User: The target is type III pantothenate kinase (coaX) from Pseudoalteromonas translucida.

Target sequence: MKLLIDVGNTSLKAKLWQNEQVQACDLNNLPWHAITHVIYACVGRSELLNAILAQAAFNSISCFEAKVTKTLGGLTCAYEHFNNLGIDRWLALIASFTLYPNKACIVVDAGTATTIDVLNCDGQHLGGWILPGLDLMTRSLTQNTQRVFDDENTPFTNQLGINTPNGLKNGALVATIGAINQAKPYLNDKNTQIIFAGGYGSLLQQQFKESIFDPMLVIKGLNYWYELDENSNKL

Starting antibody Fv, with VH and VL each numbered sequentially: VH: EVQLVQSGAEVKKPGSSVKVSCKASGGTFSSYAISWVRQAPGQGLEWMGVIIPIFGTANYAQKFQGRVTITADESTSTAYMELSSLRSEDTAVYYCARDYYDWSGYYFDYWGQGTLVTVSS VL: NFMLTQPHSVSESPGKTVTISCTRSSGSIASNYVQWYQQRPGSAPTTVIYEDNQRPSGVPDRFSGSIDSSSNSASLTISGLKTEDEADYYCQSYDSSNHYVVFGGGTKLTVL

Predicted structure:
């Protein structure tokens, strides 16, 4: 059983991996006697992560931090300076590459930022875009203009707005959909899989026929990163 | 082919609430605007507010803000208008109407049959 | 907020032509489309003109709509009047600045 930990800017997510599946865990009652590995990604400092790693060391459990590399297995990073790619984006690409072998993918993580990454069927990451997330798009206008206001209860839809909150929310969604659609020509492939993750991933997935929403994409990427990295170290 | 069928007439006491339903058939429900318009006896048409069901939120005429709630149920293709703190001047026929141009709000192409609400002591 | 002002009543003889005016109190009448509704006693309104001058299918061509920017008004014109045209007529526009629908006060047409 592996413990998988994703530390973002504002939260820590932890899951167990067993039998090729993600399982829930309770951080206050981790099954240390059954955990064989701790695999983690971290974008900053986390006191909670440090406590978990210390407890793992007390139980003689090895810990591995995921890193971006130029290549991993058959996957190649587009960035010349590959360390400049966010680890979450790399893990999402690893998961997409592993889960959808020989498929072109558009990988969309709709969190605080919306990231769009393009992966061809040969495992080459072609690059991507970073956009403000849906909430950040709306807040940027409400904080920086006097006549634009928001209503927390107004949903994001793809319709034209007939009031200010609808115009704001729907404009953000339509802009995001437009960016995703602009990624399609880079692949020139009828059999492209669009994969959504993040807090707004389900909302965006509803706008694209035959797309996938996977809220565990980055966590799965941690496990596949370890498996691919372990194989590279066998020799 | 589009039809809007409203709930039956109601008699209410002052201070109570009324909820009128408007069931749509023969078209797409979620993407069209549904407005509520009332007409007091011998008076003209008065717009109360609008909902687009896919948005789940409504916009209200200022006169009714705080007393009217407009909702929609996509699963039943039904819009609702609830008017609270009823007064005798709220006695009127209440109509639902659909906007022909999905997002413009400019043209009511289908009207419900109307629902008479009588407020009397 | 703007108002749409209509005459309270108009009358004319069968076979003649009547024009019902709809004057906008502030802002331009041309800024938003004007619709016209006919309401017979005891019935729901029906559309006779939409988008200033367009007729829905089934509305006779003796009904016409126009816009006069100089008087800031819309007009419904009914030619060849029939007794069945006796009804209340409402103009309607949209206040895009305040996001609400505006109706005129209505005009009672009597065919004598």

All structures and outcomes here are computed predictions, with no binding measurements behind them.

What happens in the first step, with VH V50R, W103S and F108L?

Model: The design ranks better. CDR-H2 gains a positive charge and CDR-H3 loses two aromatic rings. Neither version docks convincingly, so contacts cannot explain the gain. All three mutations enter the working design.

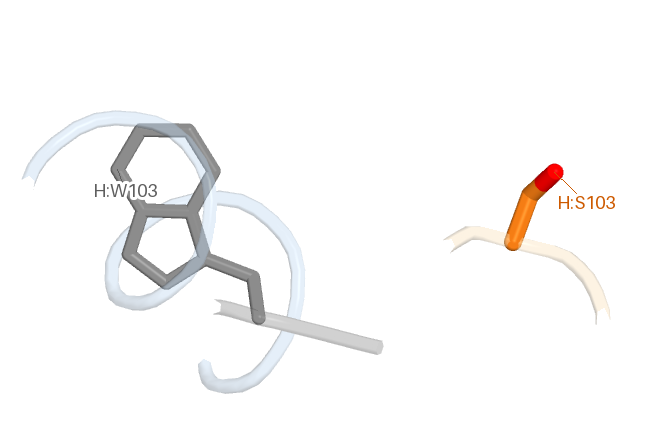
VH W103S, with the old side chain in gray and the new in orange; target residues, blue when drawn, are too distant to appear. Only one of the repeated predictions is pictured each time, with dashes for its possible hydrogen bonds; only those that persist from model to model count as bonds in the text.

User: How about VH R50I with N59Y?

Model: That pair ranks worse and is dropped. In CDR-H2, a branched hydrocarbon replaces the charge and an aromatic ring replaces a small amide, but there is no reliable pose to interpret.

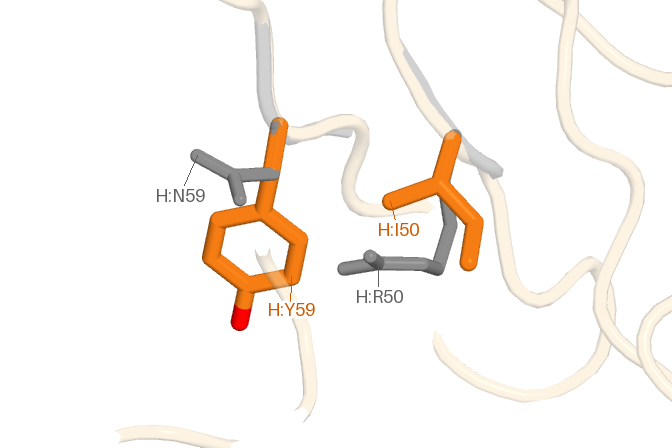
VH N59Y and R50I, with no target residue near enough to draw.

User: And VH T28K with R50V?

Model: It ranks worse, so the working design stands. CDR-H1 gains a lysine and VH position 50 returns to valine, with the antibody's placement still uncertain.

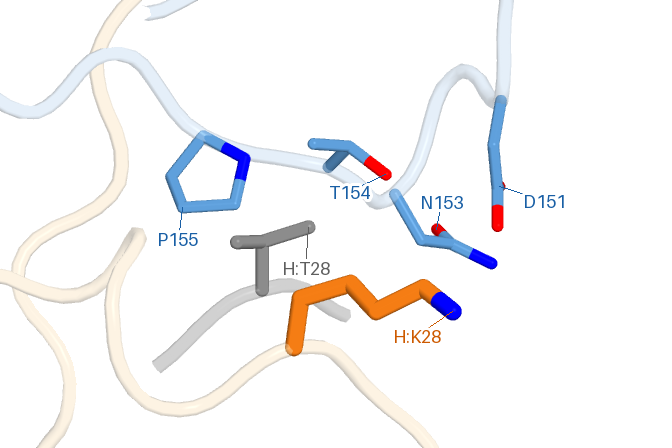
VH T28K beside target Asp151, Asn153, Thr154 and Pro155.

User: What if VH R50V comes with VL S96Y and Y100W?

Model: The result ranks worse than the working design. The extra aromatic bulk in CDR-L3 comes without any well-defined docking.

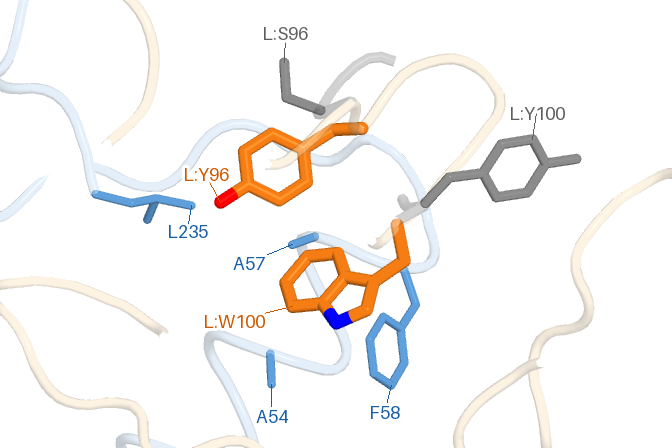
VL S96Y and Y100W with target Ala54, Ala57, Phe58 and Leu235.

User: What about VH R50V, I54M and A58T?

Model: This combination also ranks worse. All three lie in CDR-H2, where methionine adds flexibility and threonine a hydroxyl, but their contacts remain unresolved.

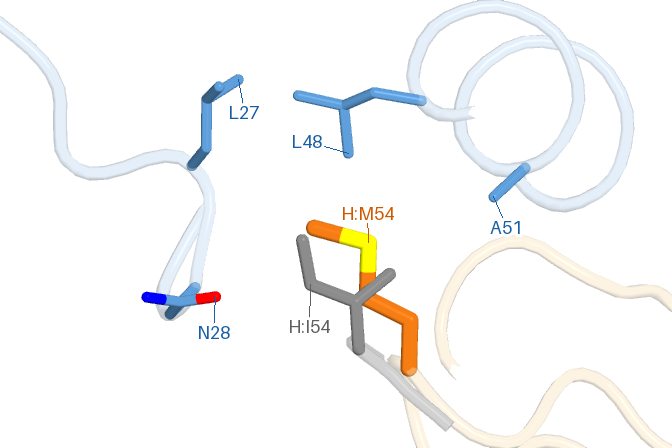
VH I54M with target Leu27, Asn28, Leu48 and Ala51.

User: And VH S30I with R50V?

Model: It ranks worse, with a more hydrophobic CDR-H1 and no trustworthy pose. Every losing step so far removes VH Arg50, which suggests that arginine helps in this background, although it never changes alone.

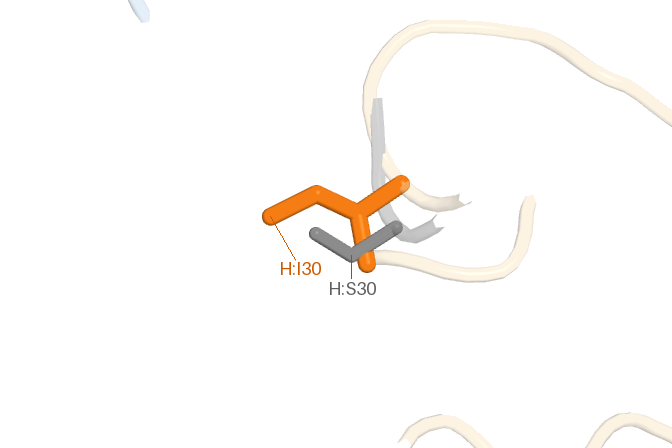
VH S30I, with no target residue within drawing range.

User: What do VH D99G, D102N, S103R and Y106F do?

Model: Together they rank far better and join the working design. With these CDR-H3 mutations, a defined pose emerges. VH Arg103 forms a salt bridge with target Glu65, and VH Asn102 grazes target Asn50. VH Gly99 and Phe106 make no consistent contact.

Losing two acids and gaining a base may suit the surface around target Glu65, and glycine may let the loop bend differently. This step cannot separate those contributions.

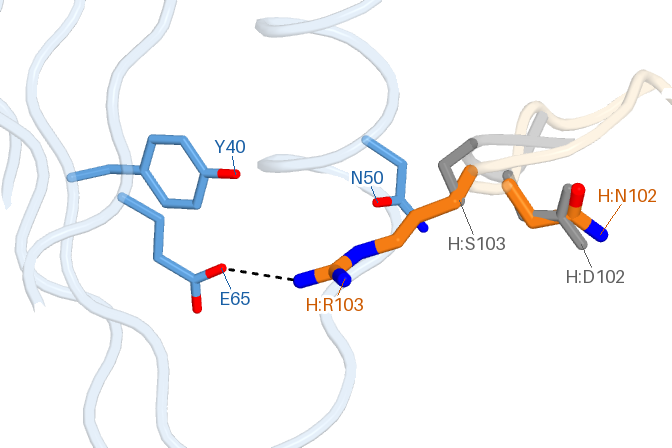
VH S103R and D102N with target Tyr40, Asn50 and Glu65.

User: How do VH I52Y, I54S and N59W fare?

Model: They rank far worse and are discarded. Beforehand, VH Ile52 brushes target Ala51 and Gln55, and VH Asn59 rests against target Phe58. VH Ile54 lies against target Leu27 and Asn28, with a backbone hydrogen bond to the latter.

Afterward, the defined pose is gone. The larger rings may crowd the target helix, or serine may give up useful nonpolar surface.

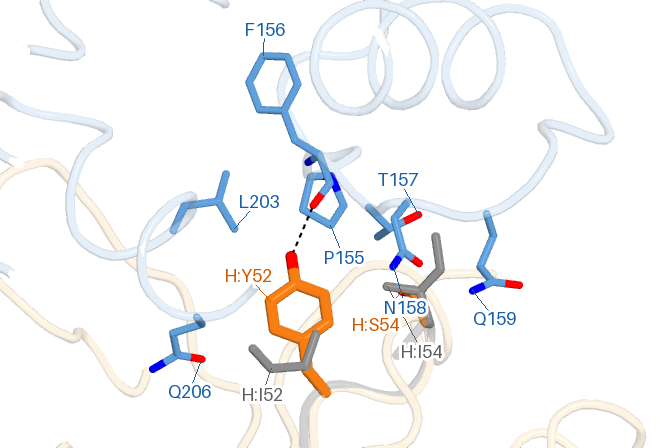
VH I54S and I52Y with target residues including Pro155, Phe156, Leu203 and Gln206.

User: What about VH R50V with F106Y?

Model: This ranks better, and both reversions are carried forward. VH Arg50 only skims target Gln55 and Phe58, whereas Val50 sits against Phe58. VH Tyr106 also meets that ring, where Phe106 had no stable contact.

Nearby contacts shift too. VH Ile52 settles onto target Ala54, Gln55 and Phe58, while VH Ser31 loses its packing with target Leu48 and VH Ile54 with target Leu27 and Asn28. Compact valine plausibly lets the helix nestle closer. Since R50V also appears in earlier losing steps, its value seems to depend on the surrounding loops.

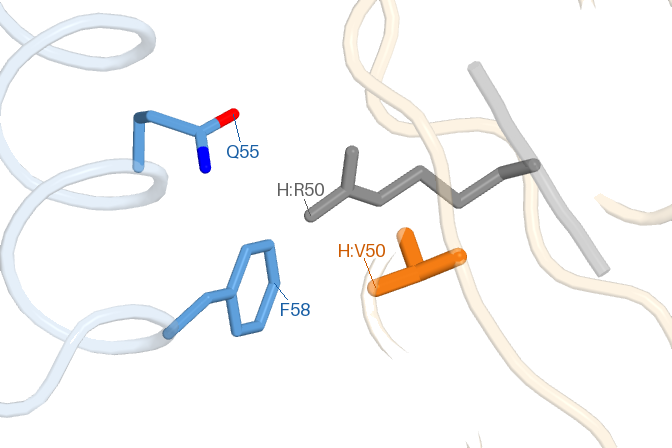
VH R50V with target Gln55 and Phe58.

User: What does VL H99Y do alone?

Model: It ranks about the same, so histidine stays. In CDR-L3, His99 lies against target Ala57, Phe58 and Ser60, hydrogen bonding to Ser60 and the Ala57 backbone. Tyrosine keeps only the packing with Ala57 and Ser60.

Elsewhere, VH Arg103 trades its salt bridge for a hydrogen bond to the backbone of target Cys63, and VH Phe55 loses contact with target Leu30. The histidine's hydrogen bonds appear replaceable.

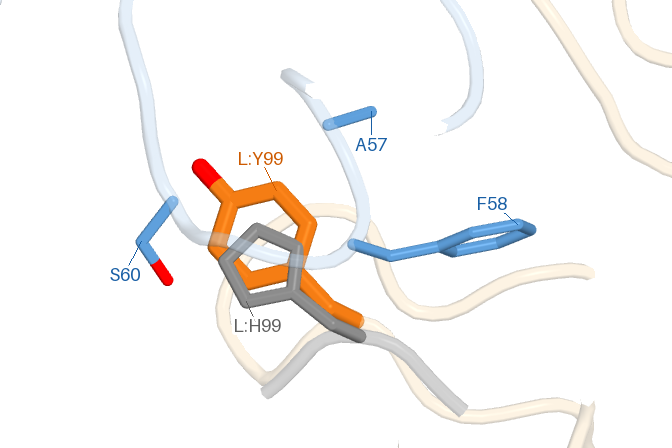
VL H99Y with target Ala57, Phe58 and Ser60.

User: And VH N102D, R103S and L108F?

Model: The ranking is essentially unchanged, and none is kept. VH positions 102 and 108 have no lasting target contact before or after. VH Ser103 loses the salt bridge to target Glu65, while VH Glu74 gains a hydrogen bond to target Asn28. The bridge therefore looks dispensable here, though the new bond may compensate.

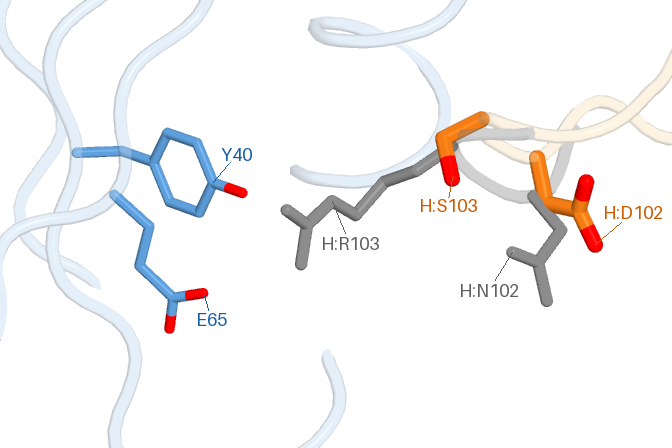
VH R103S and N102D with target Tyr40 and Glu65.

User: How about VH Y106F with L108F?

Model: The pair ranks roughly level with the working design, which stays as it is. Either ring at VH 106 lies against target Phe58, and neither residue at VH 108 engages the target steadily. The hydroxyl seems unnecessary, hinting that valine matters more in the earlier gain from R50V with F106Y.

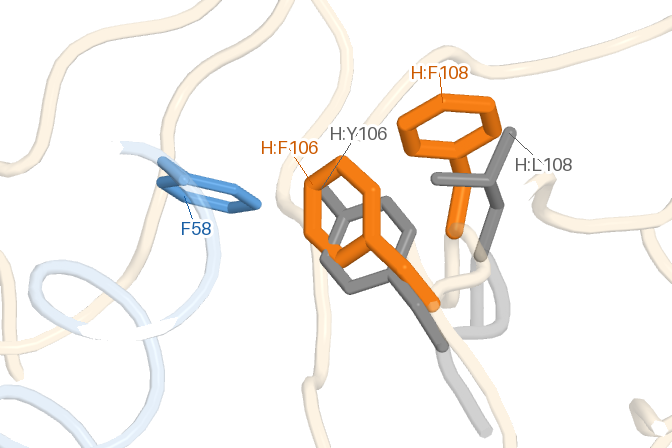
VH Y106F and L108F with target Phe58.

User: What happens with VH G99D, N102D and L108F?

Model: That design ranks far worse and is set aside. None of these positions holds a steady target contact beforehand, yet the antibody no longer docks reliably, so direct contacts do not explain it.

N102D and L108F are tolerated together alongside R103S, which makes G99D the likeliest cause. Aspartate may restrict the shape of CDR-H3 or put a charge in an unfavorable spot at its base.

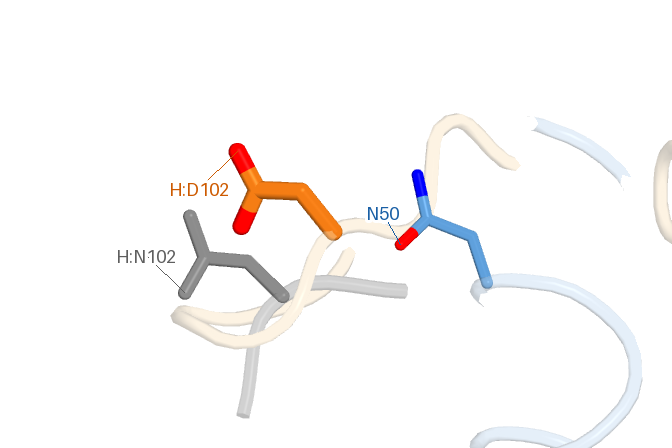
VH N102D with target Asn50.

User: And VH F55I?

Model: This single mutation ranks far worse, so phenylalanine stays. In CDR-H2, Phe55 nestles among target Leu30, Trp32, Ala51, Ile52 and Gln55. With isoleucine, no dependable pose remains. Hydrophobicity alone seems insufficient, probably because this largely nonpolar patch needs the reach and flat face of a ring.

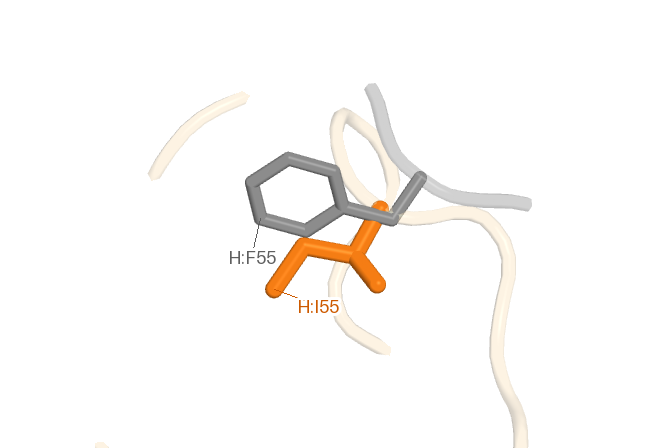
VH F55I, with no target residue close enough to show.

User: Which design is best overall?

Model: The working design that emerges from VH R50V with F106Y. It differs from the start by VH D99G, D102N, W103R and F108L and ranks far better, with moderate confidence in its predicted interface.

Its sequence: VH: EVQLVQSGAEVKKPGSSVKVSCKASGGTFSSYAISWVRQAPGQGLEWMGVIIPIFGTANYAQKFQGRVTITADESTSTAYMELSSLRSEDTAVYYCARGYYNRSGYYLDYWGQGTLVTVSS VL: NFMLTQPHSVSESPGKTVTISCTRSSGSIASNYVQWYQQRPGSAPTTVIYEDNQRPSGVPDRFSGSIDSSSNSASLTISGLKTEDEADYYCQSYDSSNHYVVFGGGTKLTVL

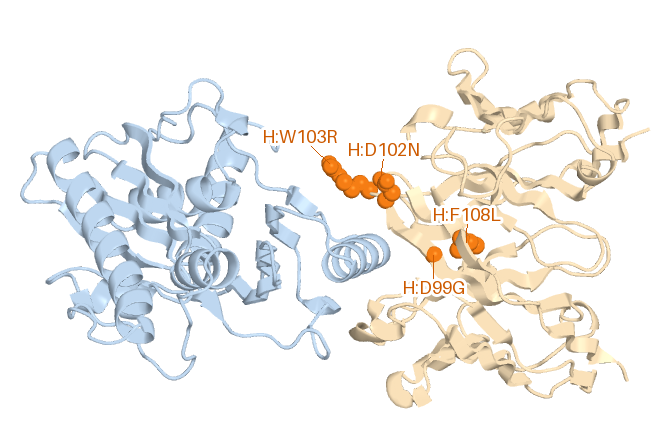
The whole final complex, with the target in pale blue, the binder in pale orange and side chains that differ from the start as orange spheres.

User: What does this target want from a binder?

Model: The predictions favor close packing along the target helix from Asn50 to Asn59, especially around Phe58. That ring is surrounded by VH Val50, Ile52, Asn59 and Tyr106 and by VL Tyr94 and His99. VH Asn59 also hydrogen bonds to target Gln55, Asn59 and the Phe58 backbone. VH Tyr101 covers target Leu53, Ala54 and Ala57, though it and VL Tyr94 are untested by mutation.

The clearest preference is for phenylalanine at VH 55, beside target Trp32. The predictions also appear to favor glycine at VH 99 and, in this pose, compact valine at VH 50. Tyrosine or phenylalanine serves at VH 106, histidine or tyrosine serves at VL 99, and the salt bridge from VH Arg103 seems optional.

To preserve predicted binding, avoid isoleucine at VH 55, probably aspartate at VH 99, and the combination of bulky rings at VH 52 and 59 with serine at VH 54.